# Designing a minibinder against a phage tail assembly protein

The target was a phage tail assembly protein from Pseudomonadota.

Target sequence: MAETATQKPGVLKEVKLPSGAQAIFYRRKGVALINAQRKAGGDSSRVAFALLSEIVEVDGKPCLMEDFDEMDLFDVMRLSEELGELGKSGQTPKP

Starting binder sequence: SNAHFKSAVNTLVSGFVMNASMQIRAAKTAEERDELLAKELRGLARMFRKYREAAGPDNHEALRWLDETQARAERQLRDLVAELN

Predicted starting complex, target first:
Amino acid sequence: MAETATQKPGVLKEVKLPSGAQAIFYRRKGVALINAQRKAGGDSSRVAFALLSEIVEVDGKPCLMEDFDEMDLFDVMRLSEELGELGKSGQTPKP
Amino acid sequence: SNAHFKSAVNTLVSGFVMNASMQIRAAKTAEERDELLAKELRGLARMFRKYREAAGPDNHEALRWLDETQARAERQLRDLVAELN
């Protein structure tokens, strides 16, 4: 019904970042959140980046959590926005 | 318009607050919760310094919204610790 990125195995969506880079969000199991929390090492400021590193590839390459520190800021903002939208899309709709 | 910027910040801050809250709830003692709160507030301040730099000194609407958003996030964490202690 909704066009989620089911054209490729394990892909939830593809996003063109402001810089022109191509981000691919992959379908992950709940353990990705656990892995992200461990990767962040208790640093709550790192959790979103750790989660992105579990879910997202940029230009066909996996990202380390630390890569987002050096990434174009507007690309990071777009990735963060899309991460937030992904959480909403995976839940039942509400008025 | 600052809509995309705000959306991105909201997502990052929501993730921060959720994780900080989980750690605070898992803490064993009031002293541990107080220490976590202090640590988390410092981390939050570092994030918002970067967001202010990203918004730029002339984006007064975004800067004001960032101040309000930081205050809300800090209040949430303080209220949680107070409730549990």
């Amino acid at each position: 019904m909704a066009e989620t990125a089911t054209q490729k195995p394990g892909v939830l969506k593809e996003v063109k970042l402001p810089s022109g880079a191509q981000a691919i969000f992959y379908r992950r199991k709940g353990v990705a959140l656990i892995n992200a929390q461990r990767k962040a090492g208790g640093d709550s400021s790192r959790v979103a980046f750790a989660l992105l590193s579990e879910i997202v590839e940029v230009d066909g390459k996996p990202c380390l959590m630390e890569d987002f520190d050096e990434m174009d800021l507007f690309d990071v903002m777009r990735l963060s926005e899309e991460l937030g939208e992904l959480g909403k899309s995976g839940q039942t709709p509400k008025p | 318009s600052n809509a995309h910027f705000k959306s991105a910040v909201n997502t990052l801050v929501s993730g921060f607050v959720m994780n900080a809250s989980m750690q605070i709830r898992a803490a064993k003692t009031a002293e541990e919760r107080d220490e976590l709160l202090a640590k988390e507030l410092r981390g939050l301040a570092r994030m918002f310094r970067k967001y202010r730099e990203a918004a730029g000194p002339d984006n007064h609407e975004a800067l004001r919204w960032l101040d309000e958003t930081q205050a809300r996030a800090e209040r949430q964490l303080r209220d949680l610790v107070a409730e549990l202690n």

All structures and binding effects described here were predicted by computer, not measured in a laboratory.

## 1. Isoleucine in place of Lys39

Lys39, on the binder's second helix, only grazed the target's Gly42. Putting isoleucine in its place was predicted to be tolerated, with no real change, so the starting design remained the reference, the design to beat. Ile39 made no lasting contact with the target, and the lysine had probably contributed little.

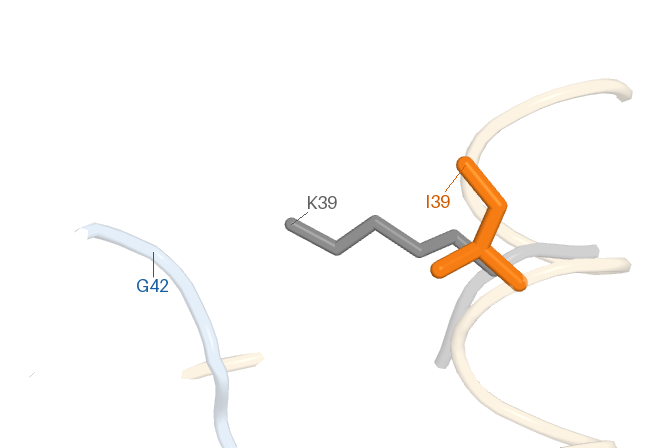
Isoleucine (orange) in place of the binder's Lys39 (gray), with the target's Gly42 in blue. Throughout, dashed lines are the polar contacts of just the one model drawn; the description keeps to bonds found in a majority of the models.

## 2. Aspartate in place of Asn19

On the binder's first helix, Asn19 hydrogen-bonded to the target's Ser44 and rested against both Ser44 and Val47. With aspartate there, the modelled interaction got stronger, and this design became the reference.

Asp19 kept the same contacts, so they did not explain the gain. Aspartate is close to asparagine in shape, and its charged carboxylate may have accepted a stronger hydrogen bond.

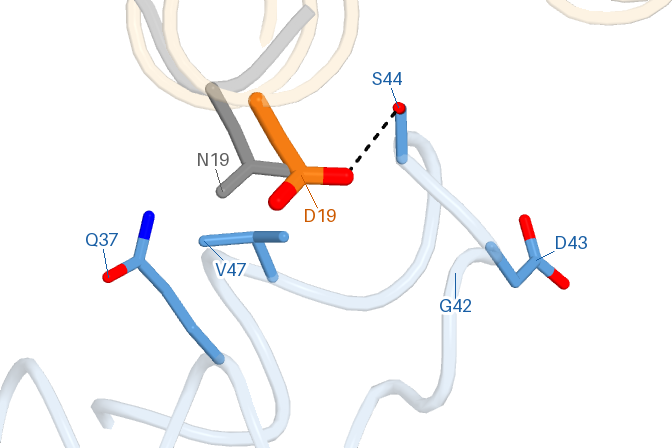
Aspartate in place of Asn19, with target residues including Gln37, Ser44 and Val47.

## 3. Arginine in place of Asp19

This trial put arginine in place of the binder's new Asp19, the partner of the target's Ser44 and Val47. The swap was predicted to be very damaging and was dropped. No reliable bound arrangement emerged, leaving no contacts to inspect. Arginine's length, its positive charge or both may have been at odds with a site that had housed short side chains.

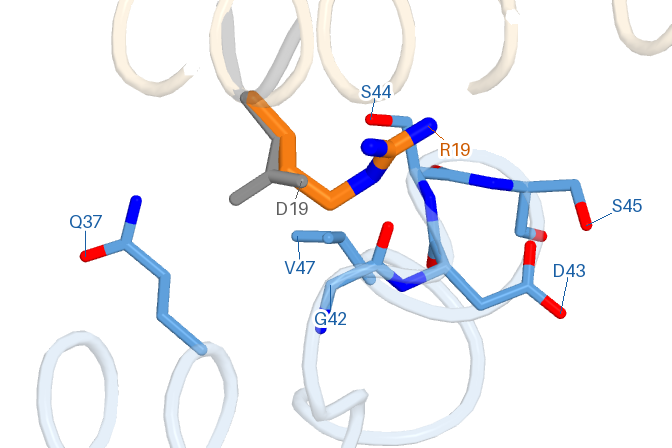
Arginine in place of Asp19, laid onto the reference's pose, with the target's Gln37, Asp43, Ser44 and Val47.

## 4. Asparagine in place of Phe16

Phe16, on the binder's first helix, lay against the target's Ser44 and Ser45. The variant with asparagine was expected to be a much weaker binder, and phenylalanine stayed. The variant could not be placed on the target with confidence. Although serines are polar, a broad ring can pack on their carbon atoms and backbone, which a small amide probably did poorly.

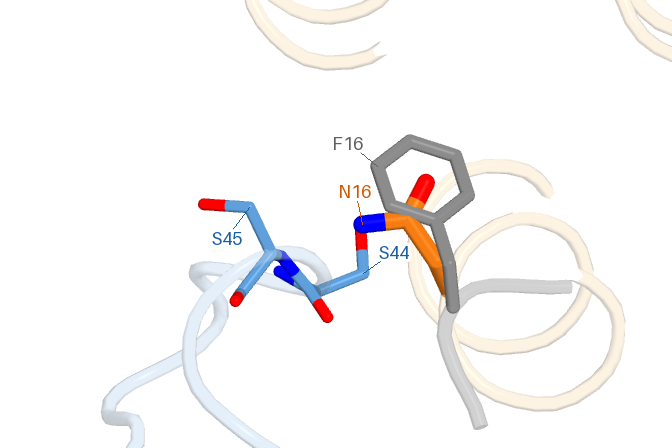
Asparagine in place of Phe16, beside the target's Ser44 and Ser45.

## 5. Aspartate in place of Gln23

Late in the binder's first helix, Gln23 touched the target's Gly42 and hydrogen-bonded to its backbone and to Ser44. Swapping in aspartate was predicted to impair binding severely, so the reference stood. The binder's position on the target became uncertain. Aspartate is one carbon shorter, and it may have fallen short of the Gly42 loop while holding its charge in an awkward spot.

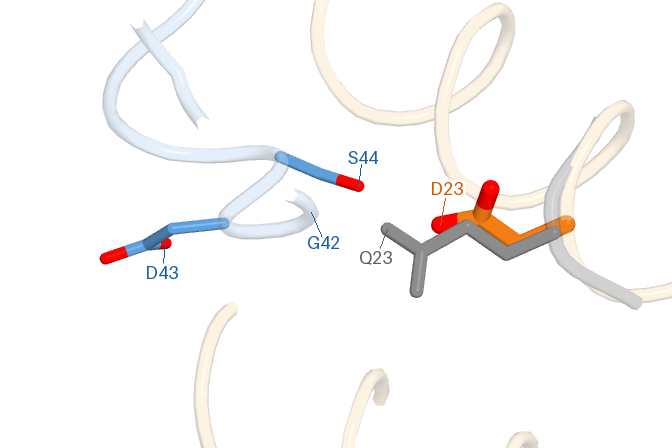
Aspartate in place of Gln23, with the target's Gly42, Asp43 and Ser44.

## 6. Glutamine in place of Met22

Met22, on the binder's first helix, leaned against the target's Gln37. Glutamine in its place was predicted to be advantageous and joined Asp19 in the new reference.

Gln22 formed a hydrogen bond to Gln37, and the binder's Asp19 gained one to the same residue. Elsewhere, the binder's Tyr51 and Ala54 lost their packing on the target's Met77 and Leu73, respectively. Giving the Gln37 amide polar partners apparently outweighed those losses.

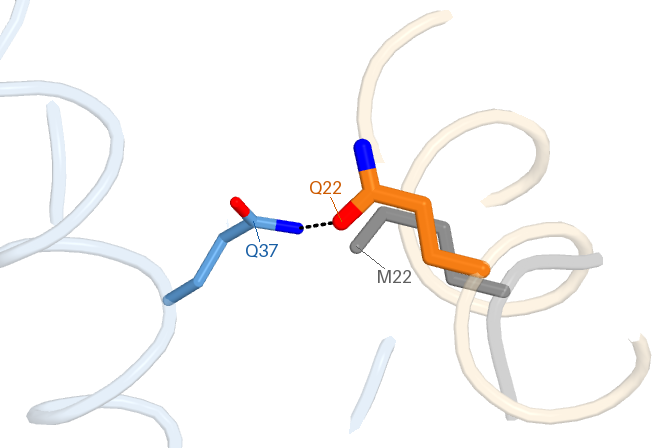
Glutamine in place of Met22, next to the target's Gln37.

## 7. Asparagine in place of Phe16, alongside Gln22

Asparagine again replaced the binder's Phe16, which still covered the target's Ser44 and Ser45 in the updated reference. The result was far inferior by the score and was discarded. Once more, no dependable bound pose was found, suggesting that the added hydrogen bonds to the target's Gln37 could not make up for the ring.

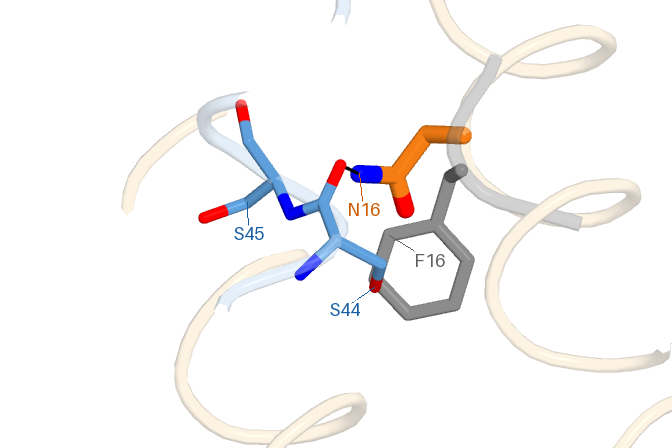
Asparagine in place of Phe16, shown with Ser44 and Ser45 of the target.

## 8. Phenylalanine in place of Met18

Met18, on the binder's first helix, also sat against the target's Gln37. With phenylalanine there, the modelled interaction stayed about as strong, and the reference kept methionine. Phe18 held on to Gln37 and reached the target's Leu33 too. The extra contact brought no clear benefit, so either hydrophobic side chain seemed adequate.

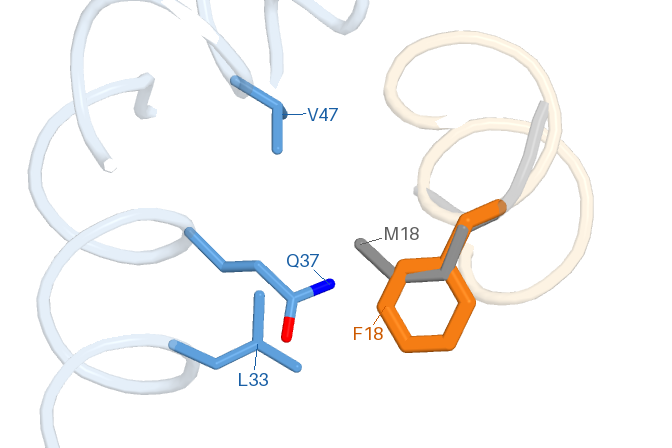
Phenylalanine in place of Met18, with the target's Leu33, Gln37 and Val47.

## 9. Tyrosine in place of Phe16

Tyrosine in place of the binder's Phe16 added a single hydroxyl to the ring lying on the target's Ser44 and Ser45. This was predicted to be highly damaging, and the reference was unchanged.

Tyr16 still touched both serines, but the binder's Leu12 lost contact with the target's Phe49. The hydroxyl may have lacked room or a hydrogen-bonding partner, shifting the helix enough to disturb packing one turn away.

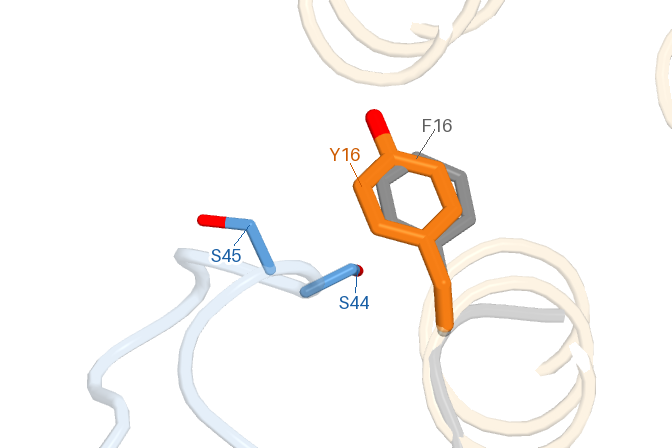
Tyrosine in place of Phe16, with the target's Ser44 and Ser45.

## 10. Lysine in place of Phe16

Next, flexible, positively charged lysine replaced the binder's Phe16 over the target's Ser44 and Ser45. The design was expected to be a far weaker binder and was set aside. It had no convincing placement on the target. Together with asparagine and tyrosine, this suggested a snug site that suited a nonpolar ring and had little tolerance for polar groups.

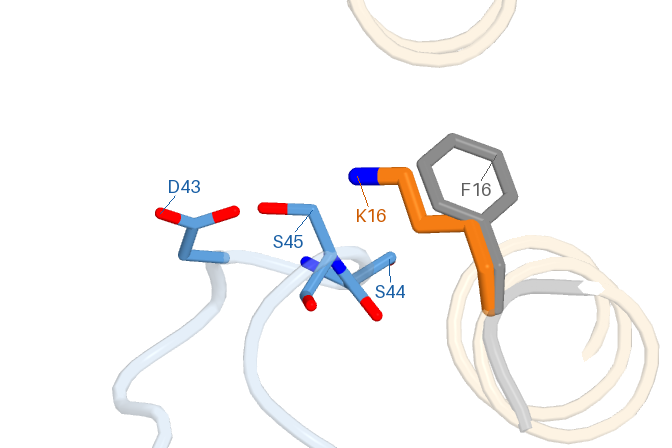
Lysine in place of Phe16, overlaid on the reference's pose, with the target's Asp43, Ser44 and Ser45.

## 11. Valine in place of Ala8

Early in the binder's first helix, Ala8 nestled against the target's Met77. With valine, the modelled interaction got much weaker, so alanine was retained.

Val8 touched both Met77 and Ser80 of the target, but the binder's Phe5 came off Met77 and its Leu12 came off Ser80. The branched side chain probably acted as a wedge between closely packed helices. Valine also favors helices less than alanine does.

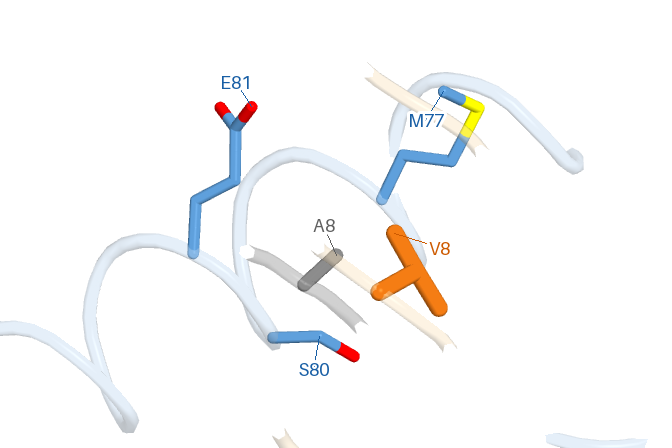
Valine in place of Ala8, with the target's Met77, Ser80 and Glu81.

## 12. Tryptophan in place of Asp19

By now, the binder's Asp19 hydrogen-bonded to the target's Gln37 and Ser44 while touching Ser44 and Val47. Tryptophan in its place was predicted to impair binding greatly and was not kept.

Trp19 spread over the target's Gln37, Gly41, Ser44 and Val47 and bonded to the Gly41 backbone, but aspartate's hydrogen bonds vanished. The binder also lost the packing of Leu12 on the target's Phe49, that of Met18 on Gln37, and the bond from Gln23 to the Gly42 backbone. The bulky ring likely pushed its neighbors out of position.

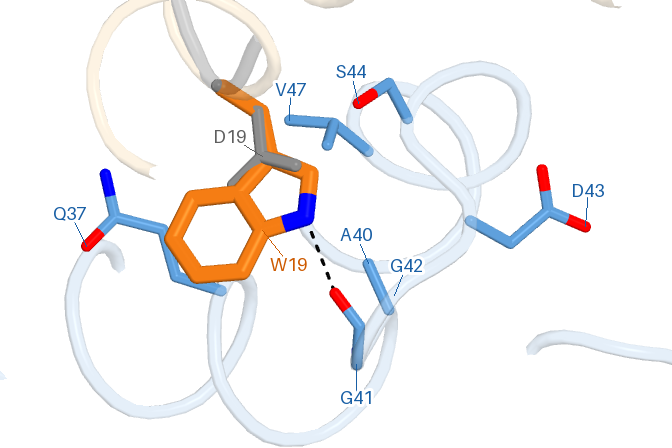
Tryptophan in place of Asp19, among target residues including Gln37, Gly41, Ser44 and Val47.

## 13. Arginine in place of Ala54

Ala54, on the binder's second helix, had only faint contact with the target's Leu73 and Met77. The arginine variant was greatly inferior by the score, and alanine stayed. Arg54 packed against Leu73, so the contacts offered no clear explanation. One possibility was the cost of holding a large, charged group beside a hydrophobic patch.

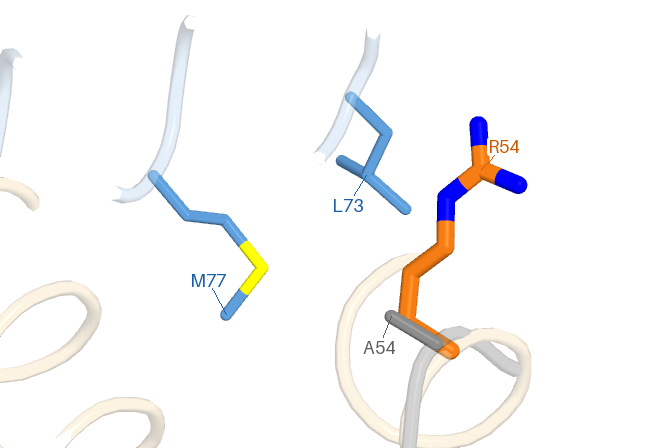
Arginine in place of Ala54, with the target's Leu73 and Met77.

## 14. Tyrosine in place of Gly15

Gly15, midway along the binder's first helix, just brushed the target's Ser44 and Val47. Tyrosine in its place was predicted to improve binding greatly, and this design became the reference.

Tyr15 packed among the target's Leu33, Val47, Ala48, Leu51 and Leu83. It also met Lys94 and Pro95 at the end of the target chain and hydrogen-bonded to the Pro93 backbone. The binder's Ser14 and Met18 gained contacts with Pro95 as well.

The ring probably filled a hydrophobic pocket that glycine had left empty, while the hydrogen bond helped hold the target's tail in place. Replacing flexible glycine may also have steadied the helix.

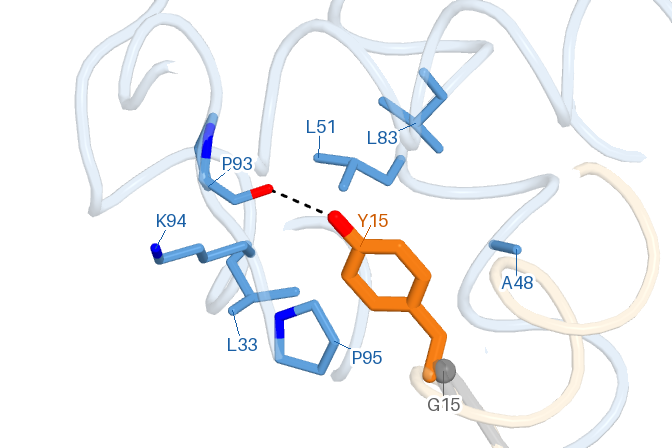
Tyrosine in place of Gly15, with the target's Leu33, Ala48, Leu51, Leu83 and Pro93 to Pro95.

## 15. Tyrosine in place of Thr11

One helical turn earlier, the binder's Thr11 rested on the target's Ser80, Leu83 and Gly84. With tyrosine there, the design was expected to be a much weaker binder, so threonine remained.

Tyr11 kept only the Gly84 contact. The binder's Ser14 and Tyr15 parted from the target's Pro95, and Tyr15 lost its bond to Pro93. A second large ring seemed to fit poorly and dislodge the target's tail.

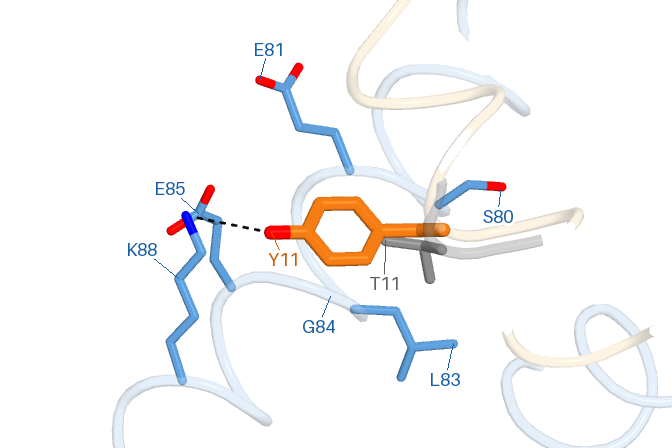
Tyrosine in place of Thr11, with target residues including Ser80, Leu83 and Gly84.

## 16. Glutamate in place of Gln23

The binder's Gln23 still touched the target's Gly42 and hydrogen-bonded to its backbone and to Ser44. Glutamate was predicted to be tolerated, without a clear gain, and the reference kept glutamine.

Glu23 stayed against Gly42 but made neither hydrogen bond. Since the shorter aspartate had fared badly in an earlier reference, reach appeared to matter more here than those bonds or a neutral charge.

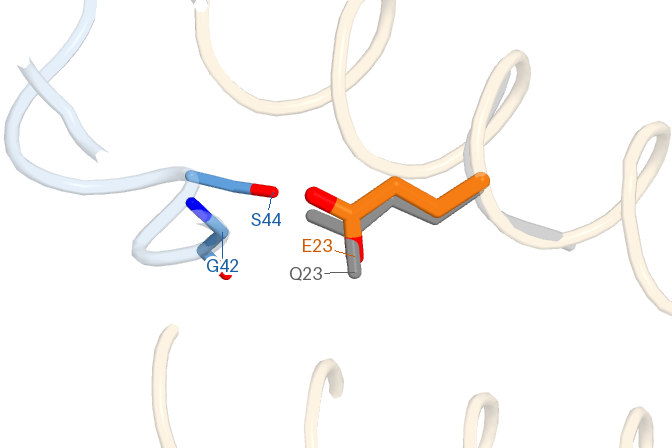
Glutamate in place of Gln23, with the target's Gly42 and Ser44.

## The final design and what the target wants

The best design came from trial 14 and carried tyrosine in place of Gly15, aspartate in place of Asn19 and glutamine in place of Met22. It was expected to be a much stronger binder than the start, and its interface was modelled with confidence.

Final binder sequence: SNAHFKSAVNTLVSYFVMDASQQIRAAKTAEERDELLAKELRGLARMFRKYREAAGPDNHEALRWLDETQARAERQLRDLVAELN

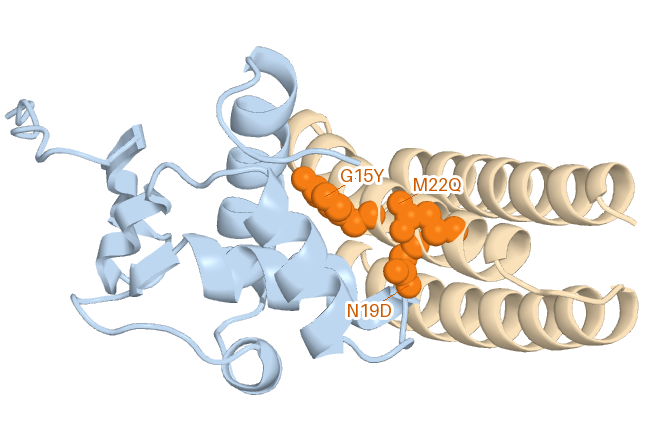
The final complex, with the target in pale blue, the binder in pale orange and the changed side chains as orange spheres.

The predictions favored an interface carried mainly by the binder's first helix. At its center they preferred tyrosine at position 15, in the target's hydrophobic pocket, and phenylalanine at 16, over Ser44 and Ser45. Further along they favored polar partners: a short aspartate at 19 bridging the target's Gln37 and Ser44, glutamine at 22 for Gln37, and a side chain of glutamine's length at 23 beside Gly42. Binder positions 18 and 39 each tolerated the one swap tried.

The predictions argued against bulkier replacements for the binder's Ala8, Thr11, Asp19 and Ala54, against polar groups at 16, and against the short aspartate at 23. Added bulk was favored only where the target appeared to have room for it without disturbing neighboring contacts.